# A helical minibinder against a Methanimicrococcus transcriptional regulator

The starting design is a 75-residue minibinder that lays its second and third helices against a transcriptional regulator from Methanimicrococcus, possibly a single domain of that protein. All structures and binding effects here come from computation, with nothing measured.

Target: MEELAGFVNGSVNRRKVLEILESKGATEPKRVAKIARLIPSATNKILQELEENGLVQKTADGKVELSADGKIIIDYTRAL

Starting binder: SNGAYEALATTPADRETLRMTQLLVRLQKRQGITDEAEIERRTLKLVLRSMPDLSGEQKAKAEEMTEAIVADELA

The predicted pose of the binder on its target:
């Protein structure tokens, strides 16, 4: 399995977070946690992992959003 | 379609690379990206990140596939 696709599809919670950002656009981390039904600390760890892999980026106002790569990769993993 | 890039896919790993490259190019077209150089650069970047164990020869082949597929898909 492709390493990046496995990173996304191999974690229910990483995929949930990516899908929330795809649907909502730039969103506060607290709001992401609420929608995903995750503890805030777990959500922040997931967002950090996604940012480290270039799939998510922070906005100037403290929200998080999909990067251009993140938008492509979530579509790619869905098409598999 | 251009048969030249299909001829590059001589092994199972090459076929996987080809499939990923074609899909990534088509997805970028669908999102409205039209700059061939941008599509080529992003596609190759994502392929190499997804397949970090490719040899130098396999990377060169992926570059050739990406160039050919972008030219074909945006013709």
């Amino acid at each position: 399995m492709e390493e990046l696709a496995g990173f996304v599809n191999g974690s229910v919670n990483r995929r949930k977070v990516l899908e929330i950002l795809e649907s909502k656009g730039a969103t506060e981390p607290k709001r992401v946690a609420k929608i995903a039904r995750l503890i805030p600390s777990a959500t922040n760890k997931i967002l950090q992992e996604l940012e480290e892999n270039g799939l998510v980026q922070k906005t100037a106002d403290g929200k998080v959003e999909l990067s251009a790569d993140g938008k492509i990769i979530i579509d790619y993993t869905r098409a598999l | 379609s251009n048969g030249a890039y299909e001829a590059l896919a001589t092994t199972p790993a090459d076929r996987e690379t080809l499939r990923m490259t074609q899909l990534l190019v088509r997805l970028q077209k669908r999102q409205g990206i039209t700059d061939e150089a941008e599509i080529e650069r992003r596609t190759l970047k994502l392929v190499l990140r997804s397949m970090p164990d490719l040899s130098g020869e396999q990377k060169a082949k992926a570059e050739e596939m990406t160039e050919a597929i972008v030219a074909d898909e945006l013709a």

Most of the site is a helical stretch near the target's C-terminus. From binder helix 2, M20, L23, L24 and L27 gather around target Y76, while Q28 and Q31 meet target I72. From helix 3, L46 rests on target D69, I72 and I73, and R42 and K45 form salt bridges with D69. Binder R49 hydrogen-bonds to the backbone of target N53, and binder R19, S50 and P52 reach the target's N-terminal end.

Each round edits the binder and is compared with the baseline, the best design up to that point.

## Round 1: S50M

Binder S50, in helix 3, touches the target only through a backbone-to-backbone hydrogen bond with E3. With methionine here, predicted affinity increases greatly, and the edit enters the baseline. M50 keeps that bond and adds contact with target E2, I73 and Y76. The long, flexible side chain probably covers nonpolar surface that serine cannot reach.

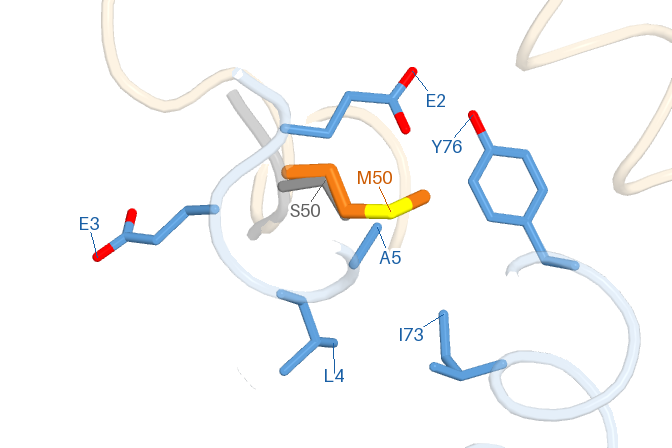
S50M beside target E2, E3, L4, I73 and Y76, with the old side chain gray, the new one orange and target residues blue. Each close-up shows one of several predicted models, with close polar atoms joined by dashes; a bond that most other predictions lack is treated as absent in the text.

## Round 2: D14E+L27A

Both edits fall in binder helix 2, where D14 has no lasting contact with the target and L27 lies against target D75 and Y76. Computed binding goes up, and both are carried forward. E14 stays out of the interface, while A27 retains the contact with D75. A smaller side chain may let the helices sit more comfortably together, though this round cannot separate the two edits.

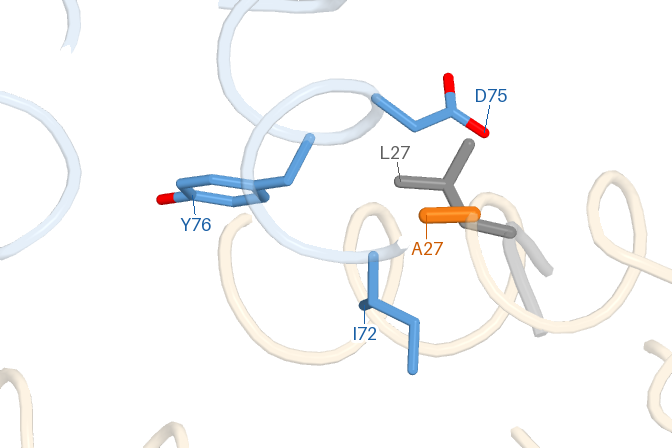
L27A with target I72, D75 and Y76.

## Round 3: R30M+R49I

Binder R30, in helix 2, forms a salt bridge with target D75. R49, in helix 3, leans on target L4 and hydrogen-bonds to the N53 backbone. The pair is predicted to be very harmful, so the baseline stands. Neither M30 nor I49 keeps hold of the target. Nonpolar side chains cannot replace arginine's charge or hydrogen bonds, and either loss could be responsible.

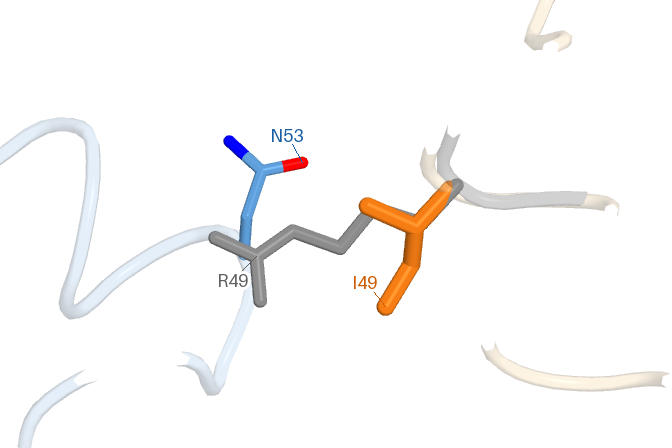
R49I near target N53, with the old binder laid onto the new pose.

## Round 4: Q28A+E63K

Binder Q28 touches target I72 from helix 2, whereas E63, in helix 4, lies outside the interface. Predicted affinity increases, and both edits are kept. A28 still meets I72, and new contacts appear between binder A27 and target Y76, Q31 and target D75, and R42 and target A68. Alanine may allow a closer fit. K63 makes no contact, although its positive charge could favor this acidic site from a distance.

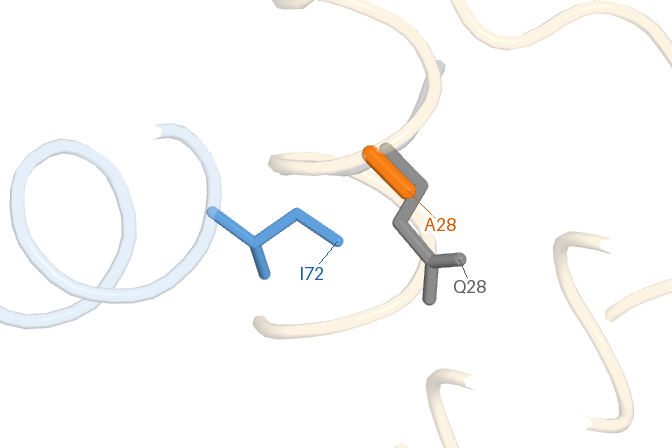
Q28A beside target I72.

## Round 5: A27Y+P52T

Binder A27 now nestles among target I72, D75 and Y76, while P52, in the loop after helix 3, has no consistent partner. Computed binding falls sharply, and the pair is dropped. The variant has no reliably modelled placement, so its contacts cannot be read. Tyrosine may be too large for the space at 27, but losing proline could also loosen the loop.

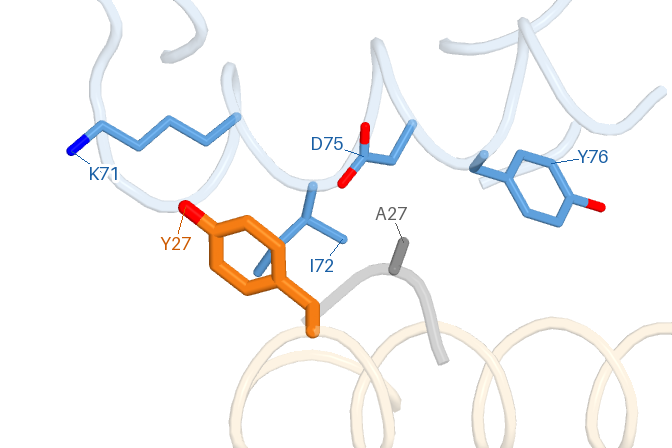
A27Y with target K71, I72, D75 and Y76.

## Round 6: M51H

Binder M51 follows helix 3 and makes no regular contact with the target. Histidine here is predicted to be harmful and is not retained. H51 only grazes target E2. Binder M20 and M50 also gain contact with E2, but R30 and Q31 no longer rest against target D75. The change may tip the binder toward one end of the site at the other's expense.

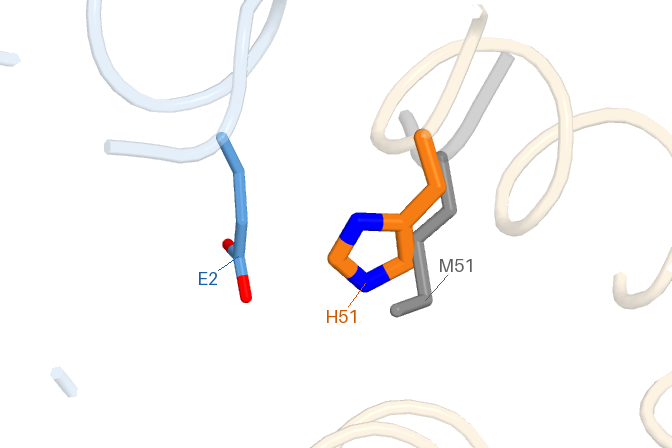
M51H near target E2.

## Round 7: R42M+L46F

In binder helix 3, R42 lies along target A68 and I72 and forms a salt bridge with D69. L46 covers target D69, I72 and I73. Predicted affinity decreases steeply, leaving the baseline unchanged. M42 keeps only I72. F46 holds the leucine's partners and adds target L4, but binder A27 and A28 both lose I72. The missing salt bridge, a ring that wedges the helices apart, or both could explain the drop.

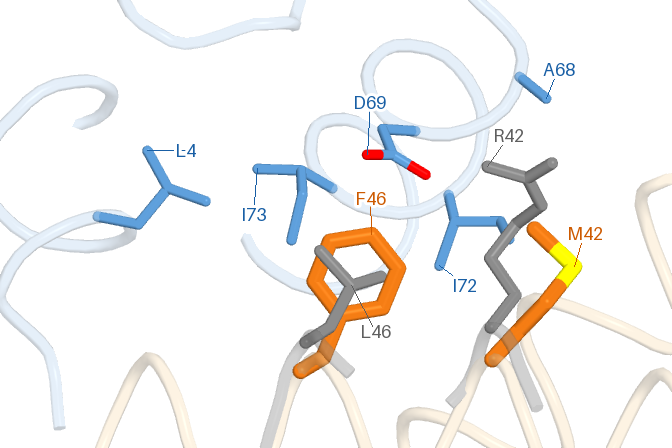
R42M+L46F with target L4, A68, D69, I72 and I73.

## Round 8: L24D+K45H

Binder L24, in helix 2, rests against target Y76, and K45, in helix 3, pairs with target D69. Computed binding goes far down, and neither edit survives. The model cannot place this variant with any certainty. Aspartate would put a charge against an aromatic ring, while histidine is shorter than lysine and mostly neutral, so each plausibly spoils an interaction.

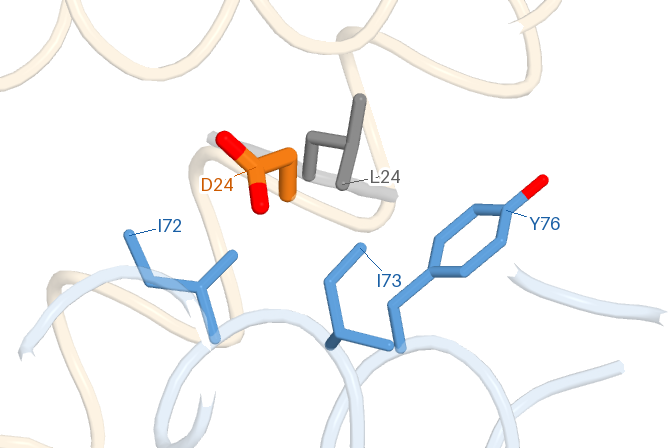
L24D with target I72, I73 and Y76, the variant laid onto the earlier design's pose.

## Round 9: M50F+E73V

Binder M50 currently spans target L4 and Y76. The binder's E73, in helix 4, is away from the target. Predicted affinity decreases, and the pair is set aside. F50 touches target E2, E3, L4, A5 and I73 but gives up Y76, and binder V73 makes no contact. The rigid ring may fit less well than methionine despite its wider reach, though valine, a poor helix former, may share the blame.

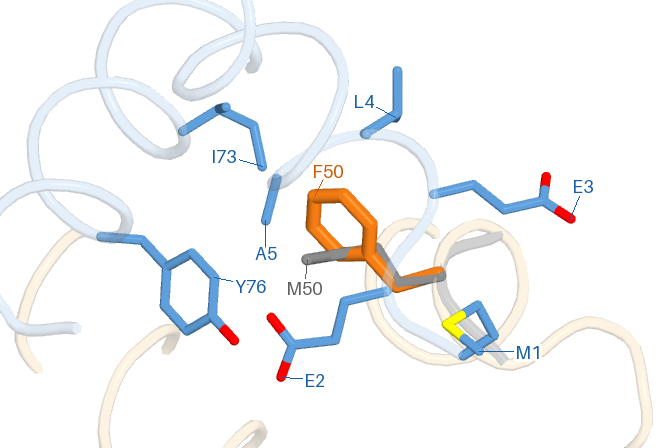
M50F with target M1 through A5, I73 and Y76.

## Round 10: A28R

Binder A28 presents its methyl group to target I72. Arginine is predicted to be strongly harmful, so alanine stays. R28 forms a salt bridge with target D69, but the pose shifts: binder A27 loses target D75 and Y76, and R30 no longer lies against D75. The new ion pair apparently cannot repay the disturbance of fitting a long side chain here.

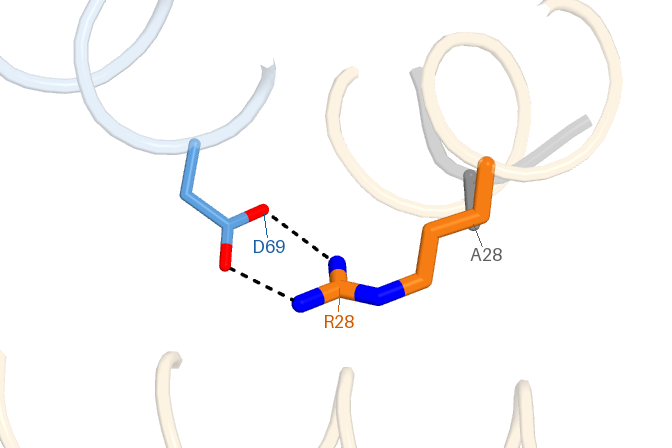
A28R with target D69, the old binder laid onto the new pose.

## Round 11: P52I

Binder P52 sits in the loop after helix 3 without a stable target contact. With isoleucine, computed binding drops heavily, and the edit is discarded. I52 gains contact with target E3, which does not explain the result. Proline's restricted backbone may help shape the loop next to M50.

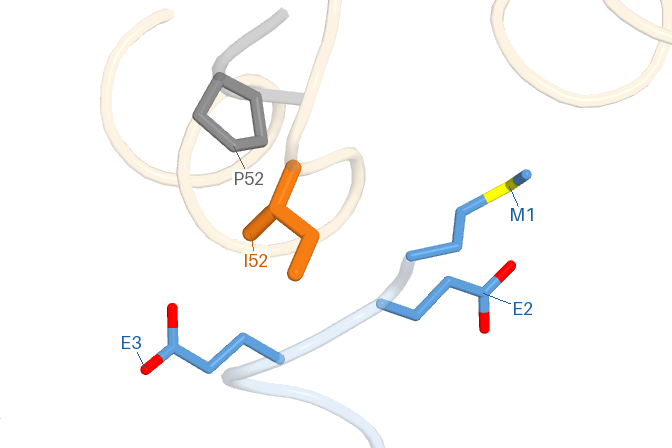
P52I near target M1, E2 and E3.

## Round 12: I33F

Binder I33, in the loop between helices 2 and 3, touches target I72. Predicted affinity increases by a wide margin, and phenylalanine joins the baseline. F33 covers target A68 as well as I72, and binder Q31 gains a hydrogen bond to target E22. At this edge of the interface, a ring probably has room to bury more nonpolar surface without pushing the helices apart.

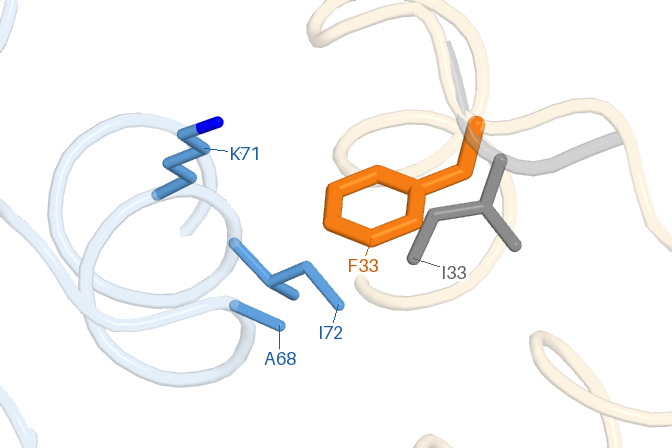
I33F with target A68, K71 and I72.

## Round 13: A27E+A28T

Binder A27 contacts target I72, D75 and Y76, and its neighbor A28 contacts I72. Changing both is predicted to do considerable harm, and the alanines remain. E27 brings a negative charge close to target D75, while T28 stays on I72. Binder Q31 loses its bond to target E22, and neither it nor R30 still rests against D75. Charge repulsion and added bulk are both likely contributors.

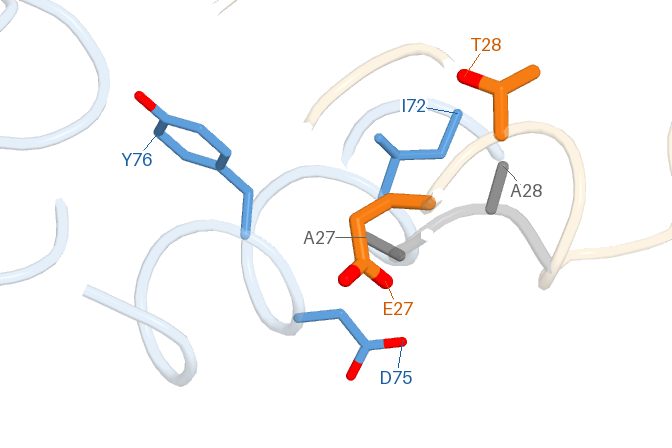
A27E+A28T with target I72, D75 and Y76.

## Round 14: A28Q+M50A

Binder A28, on target I72, returns to glutamine, and M50, which lies across target L4, I73 and Y76, is cut to alanine. Computed binding goes down markedly, so the baseline holds. Q28 still touches I72, but binder A27 no longer does, and A50 reaches only target E2. Losing methionine's nonpolar contacts probably matters, as round 1 suggests, and glutamine may add crowding.

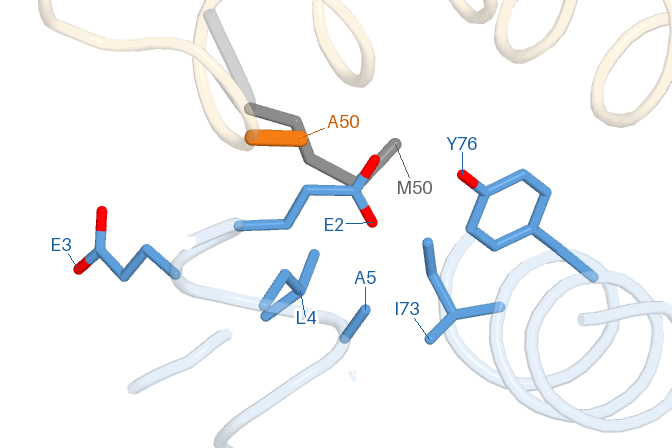
M50A with target E2 through A5, I73 and Y76.

## Round 15: L24K+R42L

Binder L24 leans on target Y76, while R42 runs along target A68, D69 and I72 and is salt-bridged to D69. Predicted affinity decreases sharply, and both edits are rejected. No dependable arrangement of the complex emerges. The pair puts a charge at a nonpolar contact and removes one from an ion pair, and either could be costly.

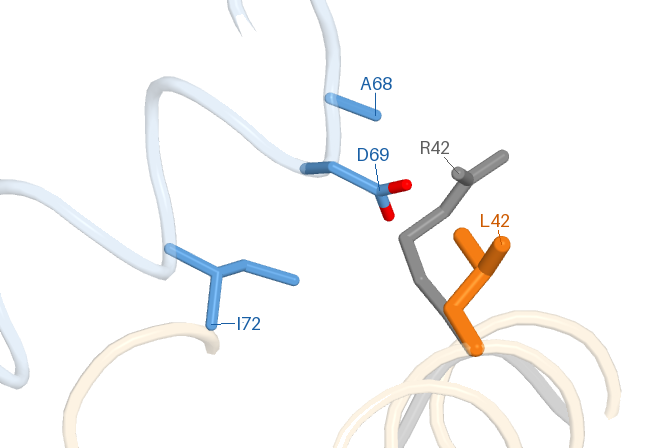
R42L with target A68, D69 and I72, the variant laid onto the earlier design's pose.

## Round 16: A27L

This edit restores the starting leucine where binder A27 meets target I72, D75 and Y76. It is predicted to be very harmful and is not adopted. L27 touches D75 and Y76 but misses I72. Binder A28 also loses I72, and Q31 loses its bond to target E22. As a lone edit, it supports the inference from round 2 that a small residue here lets helix 2 settle against the target.

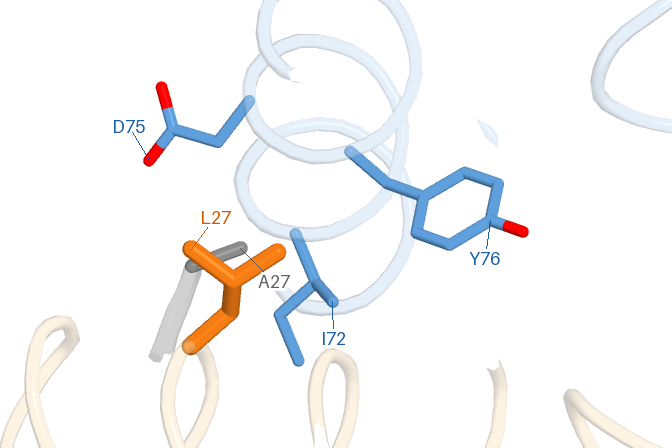
A27L with target I72, D75 and Y76.

## Round 17: R49L

Binder R49 rests on target L4 and hydrogen-bonds to both the backbone and side chain of target N53. Computed binding goes down steeply, and arginine is retained. L49 makes no persistent contact, even with the nonpolar L4. Arginine's reach and hydrogen-bond donors both seem important, and R49I may have been enough to cause the drop in round 3.

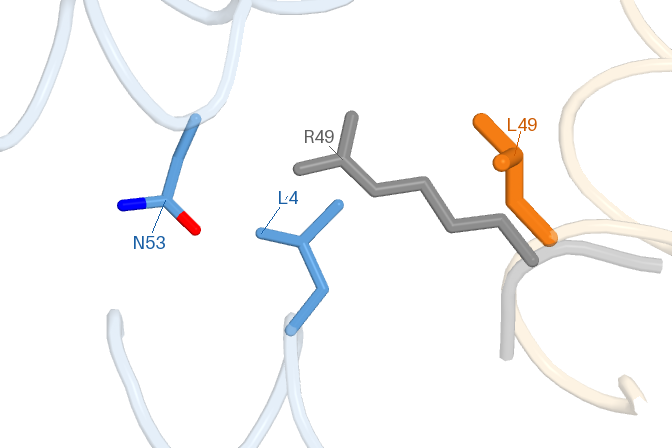
R49L with target L4 and N53.

## Round 18: A28E+R49Y

Binder A28 sits on target I72, and R49 links target L4 and N53. Predicted affinity decreases greatly, and the pair is not kept. Y49 touches target M1 and L4 and hydrogen-bonds to N53, but the bond to its backbone is gone. E28 stays on I72, while binder R42 loses its salt bridge to target D69. Tyrosine may be an incomplete substitute for arginine, and glutamate adds bulk and negative charge near an acidic surface.

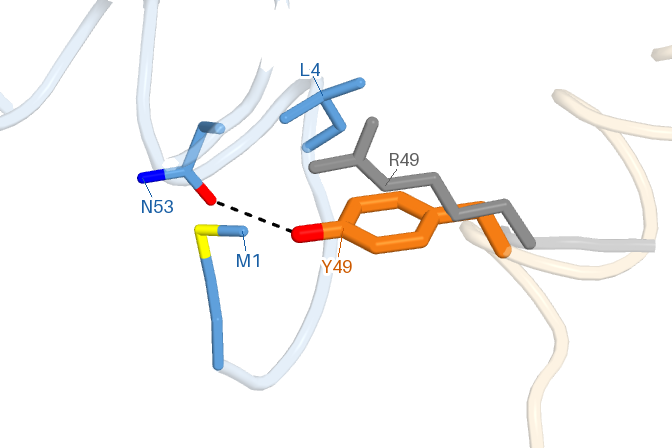
R49Y with target M1, L4 and N53.

## The final design

The best design is the baseline from round 12, carrying D14E+L27A+Q28A+I33F+S50M+E63K. Its interface is confidently modelled, and its predicted affinity is far above that of the start.

Final binder: SNGAYEALATTPAERETLRMTQLLVRAAKRQGFTDEAEIERRTLKLVLRMMPDLSGEQKAKAKEMTEAIVADELA

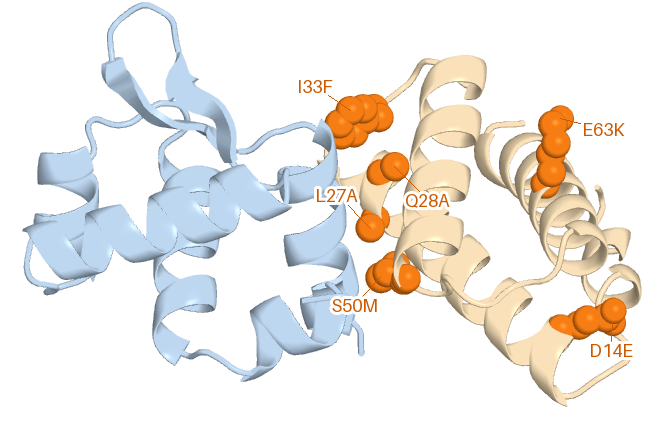
The whole final complex, with the target pale blue, the binder pale orange and side chains that differ from the start as orange spheres.

## What this target wants from a binder

The predictions favor nonpolar cover over target A68, I72, I73 and Y76, with side chains sized to the space. Binder F33 and M50 have the clearest support, each giving a large predicted gain alone. M20, L23 and L24 surround target Y76, and L46 covers I72 and I73. At binder positions 27 and 28, where the helices approach closely, alanine is preferred.

Around this core, the predictions favor long polar side chains: binder R49 for target N53, R42 and K45 for D69, R30 for D75, and Q31 for E22 and D75. Of these, only R49 is tested by a lone edit.

The computed results argue against bulk at binder positions 27 and 28, nonpolar replacements for R49, and disturbing M51 or P52 in the adjoining loop. Paired edits suggest, less firmly, avoiding charge at 24, an acid facing target D75, and loss of the salt bridges to D69. A new contact is a poor trade when it displaces those already in place.